# Reading an antibody interface with a LysM domain-containing protein

The target is a LysM domain-containing protein, and the sequence shown may be just one domain of it. The binder, an antibody Fv, sits on a site made of strand residues and a loop rich in basic side chains.

Target sequence: MHKHVEWDAPGSDSVLEHFANDPEQRIEPRQGDILSARYEGTIVRVKVDAWVEGTSIGEVAAIIAMDNGRRLKSHGKLALGDTVRLPDDKRALEPEPDDAEDDKE

Starting Fv: VH: EVQLQQFGAELVKPGASVKISCKASGYTFTSYSMDWVKQSHGKSLEWIGDILIKIDEIVYNQKFKGKATLTVDKSSSTAYMELRSLTSEDTAIYYCARDNGDSMDHWGQGTSVTVSS VL: DIVMTQSPSSLSVSAGEKVTMSCKSSQSLLNSGTNINALAWYQQKPGQPPKLLISGASTRASGVPDRFTGSGSGTDFTLTISSVQAEDLAVYYCQNTYMKPITFGAGTKLELK

Backbone model:
Amino acid sequence: MHKHVEWDAPGSDSVLEHFANDPEQRIEPRQGDILSARYEGTIVRVKVDAWVEGTSIGEVAAIIAMDNGRRLKSHGKLALGDTVRLPDDKRALEPEPDDAEDDKE
Amino acid sequence: EVQLQQFGAELVKPGASVKISCKASGYTFTSYSMDWVKQSHGKSLEWIGDILIKIDEIVYNQKFKGKATLTVDKSSSTAYMELRSLTSEDTAIYYCARDNGDSMDHWGQGTSVTVSS
Amino acid sequence: DIVMTQSPSSLSVSAGEKVTMSCKSSQSLLNSGTNINALAWYQQKPGQPPKLLISGASTRASGVPDRFTGSGSGTDFTLTISSVQAEDLAVYYCQNTYMKPITFGAGTKLELK
């Protein structure tokens, strides 16, 4: 059963807008890819199972609080491992890679 | 019946590595995360990390990053934890536990790791 | 990291007595979306692994006797045993189930006189 998620608008982080002038660089999500979105003050990472007509179906792999960078087990109606649908126009770019609150990579 | 089978004891030398297994049965292995927990004698429980098995997503407690490596074999429903560069500080009982998102609702019997000085 | 503080560190009581023990978290465990406090209680008898007693601060796990009651909200939680039995000799741990890293309290040891 898929949860319906009212994803936040990605704004300046929009993946579609980022590639608007170069659509051939936009790579269709594939099984196993990790996508990012925004949901109620969190960054949500989704591991893709399938992509169908502009929407990815996948599982919630991480929920990261934007205010402190902490990984949550759940937030709002989402929990880790939930199956969700993520439309391409709700995909967001990841924050810069020096986000070290959860990991020291 | 849900079972997490761990083997009882490992005696190892300092500087060596050990790989501990946790064989799950009685449920759909990929539907839960598997957590690992350390308990030193006379001390509380410390969470080492977990693996969200369906998607192979691993999160480590920062204290154990570089010490522990978590893996699974989905075909045998077995979770593993490898501890490297062992010291006396690693002497403890190590549990695997099934995590349903709300709690660790089933625990293995624990593997006692003793690092000889 | 969420710090879980349990008190007292030990209790010594007679069978049939009521006991309460405290667990305090350094920040709220309330999930605002579900209104569930993400806190669990475990019982660990000598020589055994921990056993889940309570999830969601107040929900007893299957097979746990009615004498065990979890209560509290936000940062302050209580485990109550209404009439202690001989088999309740154990250490009781509370656990943050809200945020990684997952953290446990230091435990409350229950001894029988």
């Amino acid at each position: 059963m898929h949860k319906h998620v009212e994803w936040d608008a990605p704004g300046s982080d929009s993946v579609l807008e980022h590639f608007a002038n170069d659509p051939e660089q936009r790579i269709e999500p594939r099984q196993g890819d990790i996508l990012s979105a925004r949901y109620e003050g969190t960054i949500v990472r989704v591991k893709v199972d399938a992509w169908v007509e502009g929407t990815s179906i996948g599982e919630v792999a991480a929920i990261i609080a934007m205010d402190n960078g902490r990984r949550l087990k759940s937030h709002g109606k989402l929990a880790l491992g939930d199956t969700v649908r993520l439309p391409d126009d709700k995909r967001a770019l990841e924050p810069e890679p020096d986000d070290a609150e959860d990991d020291k990579e | 019946e849900v079972q997490l089978q761990q083997f009882g004891a490992e005696l190892v030398k300092p500087g060596a590595s050990v790989k501990i297994s946790c064989k799950a049965s009685g449920y759909t292995f990929t539907s839960y995360s598997m957590d690992w927990v350390k308990q030193s004698h006379g001390k509380s429980l410390e969470w080492i990390g977990d693996i969200l098995i369906k998607i192979d997503e691993i999160v480590y407690n920062q204290k154990f990053k570089g010490k522990a490596t978590l893996t699974v074999d989905k075909s045998s429903s077995t979770a593993y934890m490898e501890l490297r560069s062992l010291t006396s500080e690693d002497t403890a009982i190590y549990y695997c536990a099934r995590d349903n998102g709300d709690s660790m609702d089933h625990w293995g019997q624990g593997t006692s790791v003793t690092v000889s000085s | 990291d969420i710090v879980m503080t349990q008190s007292p560190s030990s209790l010594s009581v007679s069978a049939g007595e009521k006991v309460t023990m405290s667990c305090k978290s350094s920040q709220s465990l309330l999930n605002s979306g579900t209104n569930i406090n993400a806190l669990a209680w475990y019982q660990q008898k000598p020589g055994q692994p921990p056993k889940l007693l309570i999830s969601g601060a107040s929900t007893r796990a299957s097979g746990v006797p009615d004498r065990f009651t979890g209560s509290g909200s936000g940062t302050d939680f209580t485990l109550t045993i209404s009439s202690v039995q001989a088999e309740d000799l154990a250490v009781y741990y509370c656990q943050n189930t809200y945020m990684k890293p997952i953290t446990f309290g230091a435990g409350t040891k229950l001894e029988l006189k």

All structures and effects on binding described here are computed, and none has been measured in the laboratory. Binder residues carry H: for the heavy chain or L: for the light chain, while target residues have no prefix. Numbering is sequential along each chain and follows no antibody scheme.

At the start, CDR-H2 lies against Lys47, Glu59, Ala61, Leu80 and Gly81. CDR-L3 runs along the loop from Arg70 to Lys73, CDR-H3 also reaches Lys73, and CDR-L1 meets Ser74. Each design is compared with the parent sequence, meaning the best one so far.

## CDR-H3 and the light chain along the basic loop

Problem 1. What does H:G101V in CDR-H3 do to predicted binding?

Solution. The mutation is computed to be favorable. Glycine only grazes Lys73, whereas valine rests against Lys73 and Ala79 and uses its own backbone to hydrogen bond to Lys73. A small branched side chain may fill empty space while steadying the loop. H:G101V enters the parent sequence.

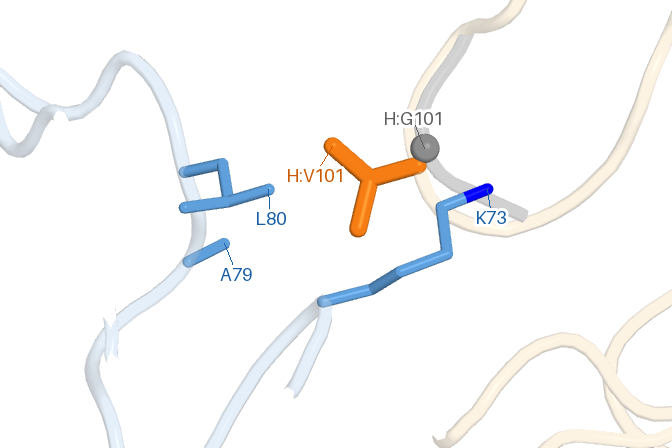
H:G101V beside Lys73, Ala79 and Leu80, with the old side chain in gray, the new one in orange and target residues in blue. Each close-up shows one of several predicted models, with close polar atoms joined by dashes; the text counts only contacts that most of the models share.

Problem 2. How does L:N31G/Y98L/M99I, spanning CDR-L1 and CDR-L3, fare?

Solution. It is expected to hurt badly. In the parent sequence, L:Asn31 hydrogen bonds to the Gly76 backbone, L:Tyr98 pairs backbone to backbone with Lys73, and L:Met99 lies against Arg70 and Leu72. The variant cannot be placed reliably on the target. Glycine removes a bonding side chain, but no single mutation can be blamed.

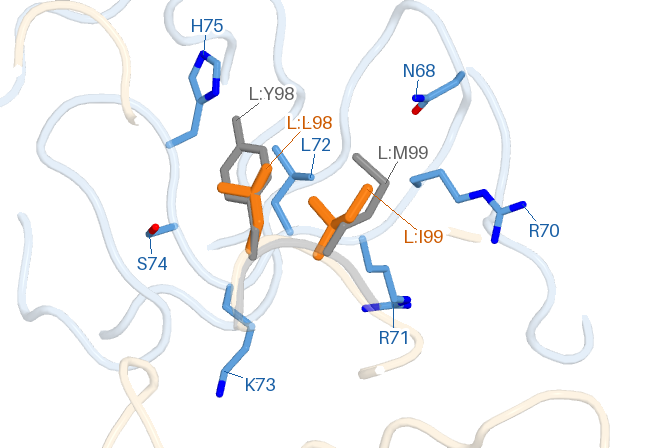
L:Y98L/M99I overlaid on the parent pose, along Asn68 and Arg70 through His75.

Problem 3. What follows from H:D99T in CDR-H3?

Solution. The change is predicted to be very harmful. H:Asp99 forms a salt bridge with Lys73, which neutral threonine hardly reaches. The binder also shifts, and the backbone hydrogen bond from H:Val101 to Lys73 disappears. The charge pair probably anchors this part of the interface.

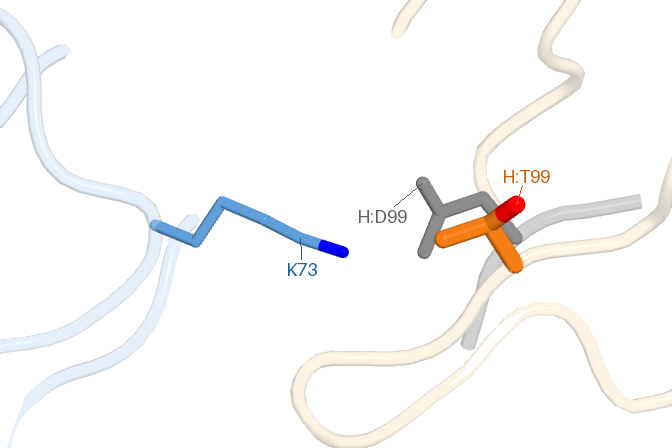
H:D99T next to Lys73.

Problem 4. Does L:I102W in CDR-L3 alter predicted binding?

Solution. It is computed to be strongly unfavorable. L:Ile102 sits against Lys73, and with tryptophan there is no dependable model of the complex. The indole ring may be a poor fit for the space beside the lysine.

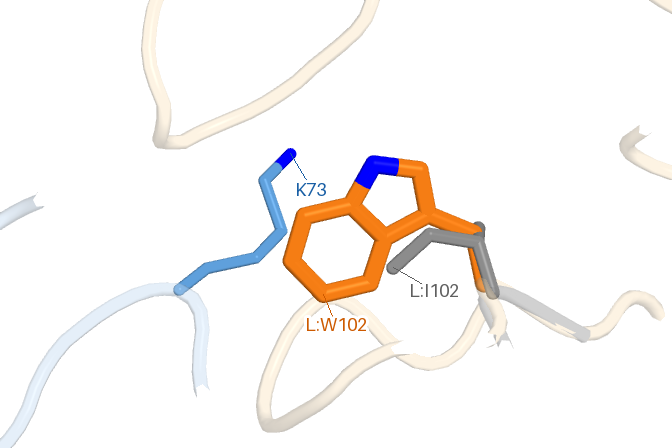
L:I102W near Lys73, superimposed on the parent pose.

Problem 5. What is the effect of L:G33T in CDR-L1?

Solution. This design is expected to hurt binding greatly. L:Gly33 makes only glancing contact with Gly76, and the threonine variant has no clear binding position. A branched side chain might crowd the loop or change its shape, but the contacts alone do not explain the loss.

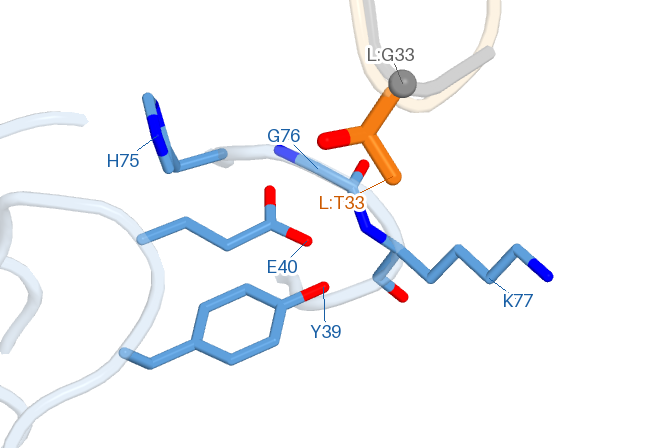
L:G33T set on the parent pose, with Tyr39, Glu40, His75, Gly76 and Lys77.

Problem 6. How does H:V101H in CDR-H3 compare with the parent sequence?

Solution. Histidine is predicted to be harmful. It leans on Leu80 and hydrogen bonds to that residue's backbone, but gives up valine's bond to Lys73 and its packing with Lys73 and Ala79. Engaging Lys73 seems more valuable from this position, and valine stays.

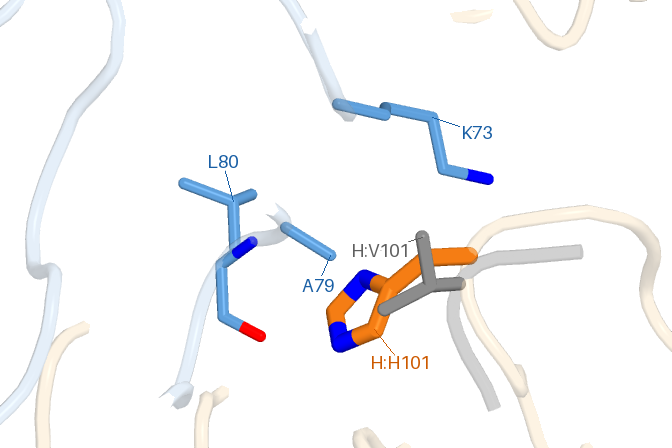
H:V101H among Lys73, Ala79 and Leu80.

## The third loops of both chains

Problem 7. What happens with L:Y98G/M99Q/I102V, all in CDR-L3?

Solution. The combination is computed to be highly unfavorable. It alters residues that supply a backbone bond to Lys73 and packing against Arg70, Leu72 and Lys73, and no trustworthy pose results. Glycine could loosen the loop and valine could leave a gap, though the effects cannot be separated.

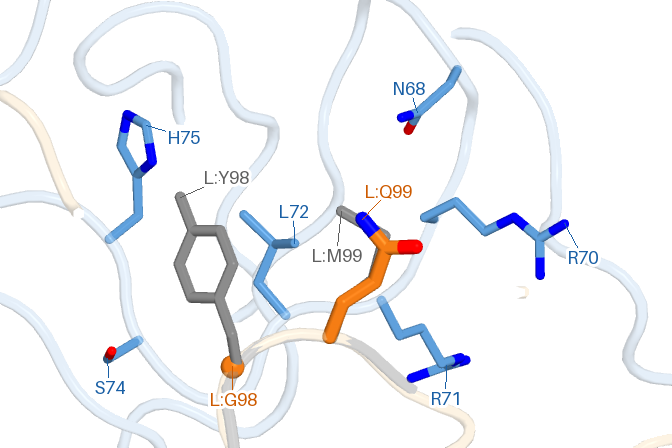
L:Y98G/M99Q overlaid on the parent pose, near Asn68, Arg70, Arg71, Leu72, Ser74 and His75.

Problem 8. What does L:T97N in CDR-L3 do?

Solution. It is expected to help. Threonine scarcely meets Lys73, while asparagine hydrogen bonds to it and lies against it, plausibly because the amide reaches farther than the hydroxyl. Nearby, L:Asn31 gains contact with His75, and L:Tyr98 with Leu72. L:T97N joins H:G101V in the parent sequence.

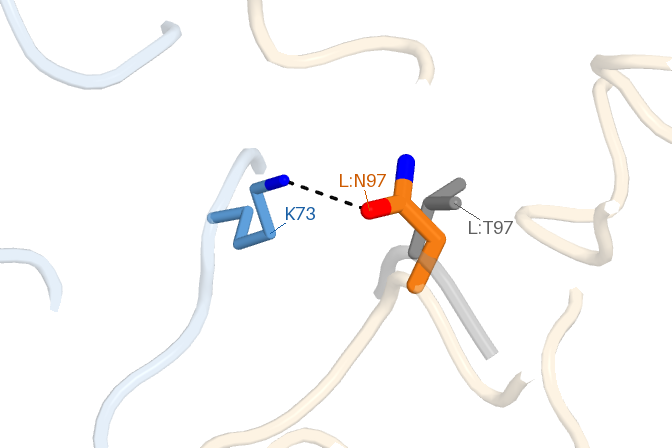
L:T97N beside Lys73.

Problem 9. How does H:D102Y in CDR-H3 fare?

Solution. The mutation is computed to be unfavorable. Aspartate has no consistent contact with the target, and tyrosine merely brushes Ala79. These contacts leave the result unexplained.

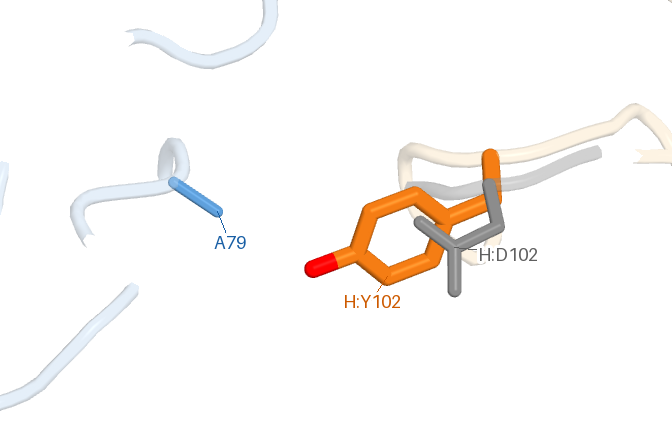
H:D102Y near Ala79.

Problem 10. What is predicted for L:M99P in CDR-L3?

Solution. Proline is expected to hurt severely. Methionine rests on Arg70 and Leu72, whereas the variant's placement is uncertain. Both neighbors of L:Met99 make backbone bonds to the target, so proline's constrained ring may distort a stretch that has to stay aligned.

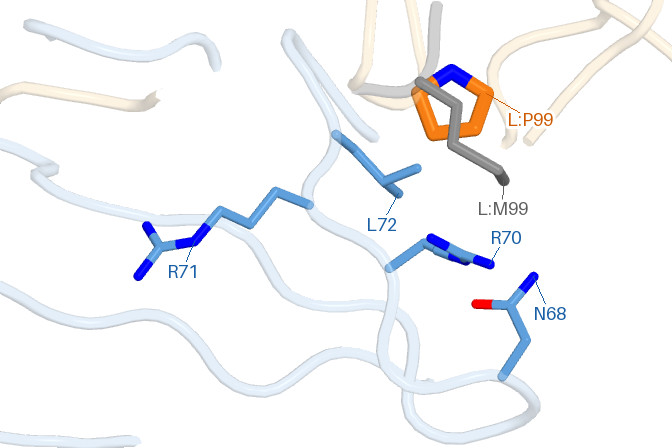
L:M99P superimposed on the parent pose, with Asn68, Arg70, Arg71 and Leu72.

## CDR-H2 and the surrounding loops

Problem 11. What follows from H:L52V in CDR-H2?

Solution. It is predicted to be very harmful. Leucine covers Leu80 and Gly81, but valine retains only Leu80. Both side chains are hydrophobic, so the difference probably lies in reach and shape.

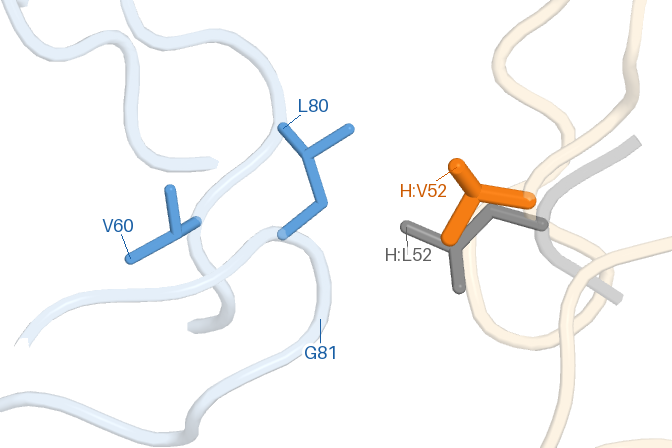
H:L52V facing Val60, Leu80 and Gly81.

Problem 12. How does H:E57Q/L:N97S/L:Y98F, in CDR-H2 and CDR-L3, compare with the parent sequence?

Solution. Together these mutations are computed to be strongly unfavorable. In the parent sequence, H:Glu57 touches Ala61, L:Asn97 hydrogen bonds to Lys73, and L:Tyr98 contacts Leu72 while pairing with the Lys73 backbone. The variant yields no reliable complex. Each swap looks mild, yet a charge, an amide and a phenolic hydroxyl are lost, and any of them could matter.

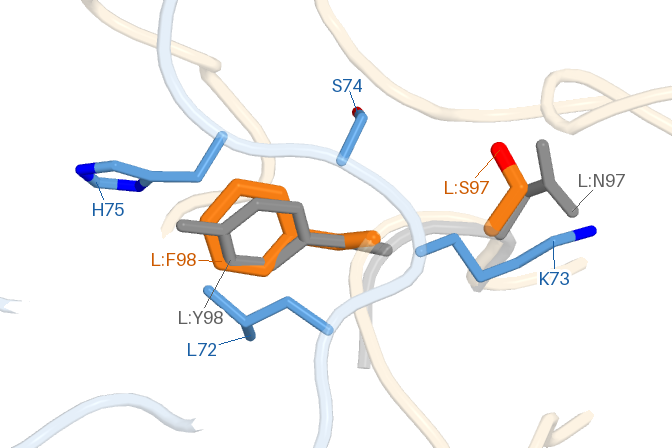
L:N97S/Y98F set on the parent pose, alongside Leu72, Lys73, Ser74 and His75.

Problem 13. What is the effect of L:I102L in CDR-L3?

Solution. It is expected to hurt a great deal. Isoleucine lies against Lys73, and its isomer leaves the binding arrangement in doubt. Since leucine and tryptophan both fare poorly, excess bulk cannot be the whole explanation. The site appears to favor isoleucine's particular branching.

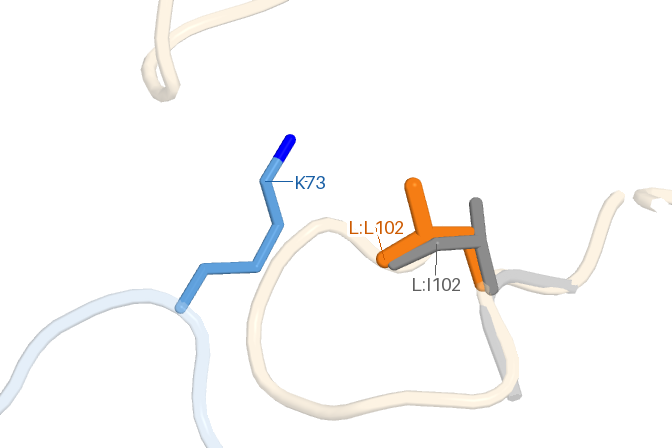
L:I102L by Lys73, overlaid on the parent pose.

Problem 14. What happens with H:K54S/L:Y98N/L:M99Q, in CDR-H2 and CDR-L3?

Solution. This set is predicted to be highly harmful. H:Lys54 lies against Glu59 and forms a salt bridge that serine cannot make, while the light-chain mutations alter residues along Arg70, Leu72 and Lys73. No convincing pose emerges. The lost charge pair is a plausible cause, but it is not tested alone.

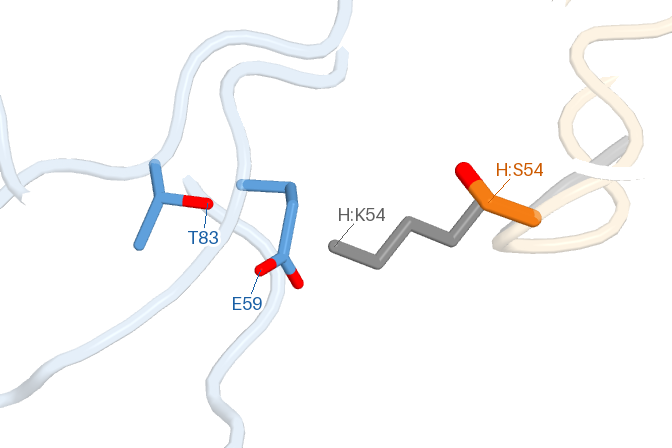
H:K54S superimposed on the parent pose, near Glu59 and Thr83.

Problem 15. How does H:V101N/L:M99Q/L:K100Y, in CDR-H3 and CDR-L3, fare?

Solution. The combination is computed to be favorable. L:Tyr100 keeps lysine's backbone pairing and packing with Arg71 and also reaches Leu72, Lys73 and Leu80. L:Gln99 contacts Arg70 and Leu72, as methionine does. H:Asn101 trades valine's contacts for a hydrogen bond to the Lys73 backbone, and L:Asn97 stops packing against Lys73.

A broad, neutral ring may suit this basic loop better than another positive charge, although no mutation can take sole credit. All three enter the parent sequence.

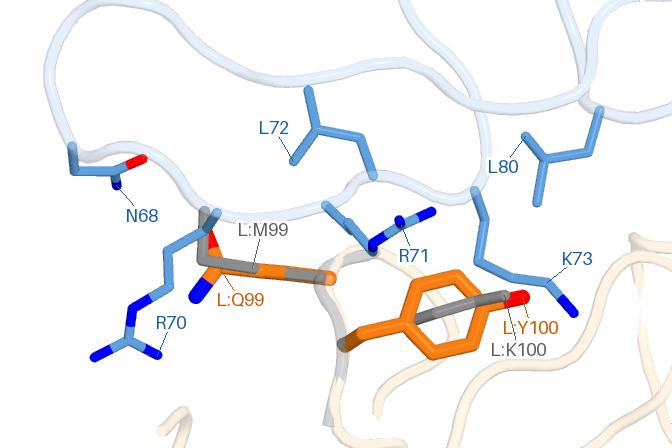
L:M99Q/K100Y with Asn68, Arg70 through Lys73, and Leu80.

Problem 16. What does H:L52W in CDR-H2 do?

Solution. Tryptophan is predicted to be harmful. It keeps leucine's contact with Leu80 but loses Gly81, and L:Tyr100 no longer meets Leu72. Both a smaller and a larger replacement forfeit Gly81, which suggests that leucine's shape matches this patch.

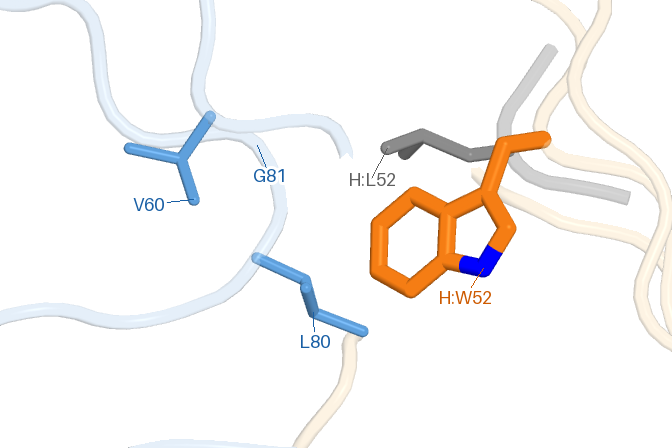
H:L52W beside Val60, Leu80 and Gly81.

Problem 17. What is predicted for L:G33S in CDR-L1?

Solution. Serine is predicted to be harmless, leaving binding about the same. It meets Gly76 more fully than glycine does, but L:Asn31 loses its hydrogen bond to Ser74, and the two effects may cancel. Lacking threonine's extra methyl group, serine is perhaps easier to accommodate. The parent sequence keeps glycine.

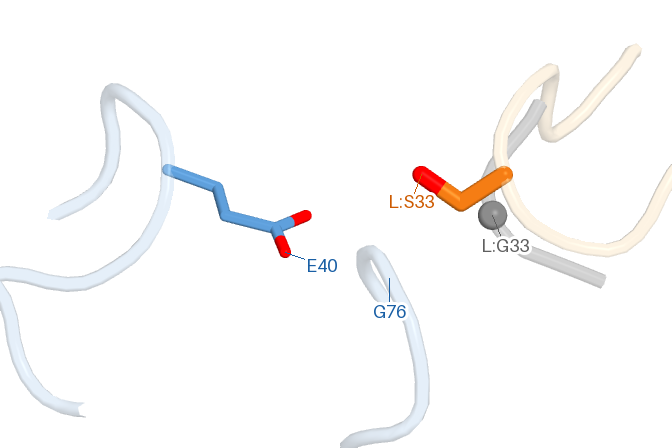
L:G33S near Glu40 and Gly76.

## The whole interface

The best design overall is that of Problem 15, which differs from the start by H:G101N/L:T97N/L:M99Q/L:K100Y. Together these mutations are computed to be strongly favorable, and the interface is modelled with confidence.

Final Fv: VH: EVQLQQFGAELVKPGASVKISCKASGYTFTSYSMDWVKQSHGKSLEWIGDILIKIDEIVYNQKFKGKATLTVDKSSSTAYMELRSLTSEDTAIYYCARDNNDSMDHWGQGTSVTVSS VL: DIVMTQSPSSLSVSAGEKVTMSCKSSQSLLNSGTNINALAWYQQKPGQPPKLLISGASTRASGVPDRFTGSGSGTDFTLTISSVQAEDLAVYYCQNNYQYPITFGAGTKLELK

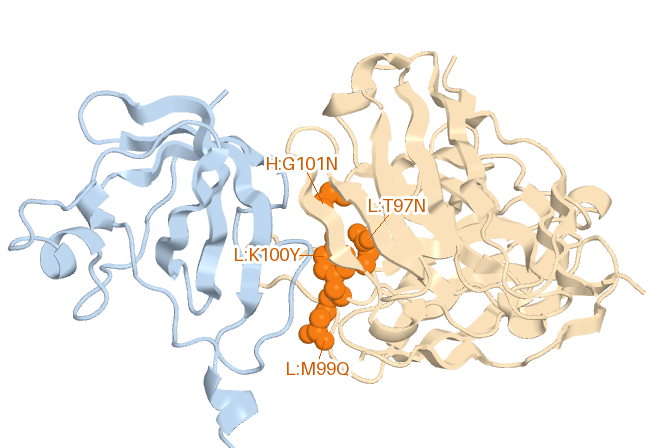
The whole final complex, with the target in pale blue, the binder in pale orange and side chains that differ from the start as orange spheres.

The predictions favor a binder that surrounds Lys73 with a negative charge at H:Asp99, the branched shape of L:Ile102, and a compact residue that can hydrogen bond to the lysine, such as H:Val101 or H:Asn101. L:Asn97 is preferred to threonine, although its packing against Lys73 does not persist. Along the same loop, L:Tyr98 and L:Tyr100 pair with the target backbone, and a long, flexible side chain, L:Met99 or L:Gln99, lies across Arg70 and Leu72. Acidic residues meet the arginines in the final model, with L:Asp1 bridging to Arg70 and H:Glu57 to Arg71.

Toward the strands, the favored design keeps H:Leu52 over Leu80 and Gly81, positive H:Lys54 opposite Glu59, and hydrophobic H:Ile55 against Lys47, Glu59 and Ala61. In CDR-L1 it keeps polar L:Asn31 for Ser74 and Gly76, with a small residue at L:Gly33.

The predictions argue against removing the charge of H:Asp99, resizing H:Leu52 or reshaping L:Ile102. They also disfavor proline at light-chain position 99, threonine at light-chain position 33, and the ring side chains tried at heavy-chain positions 101 and 102.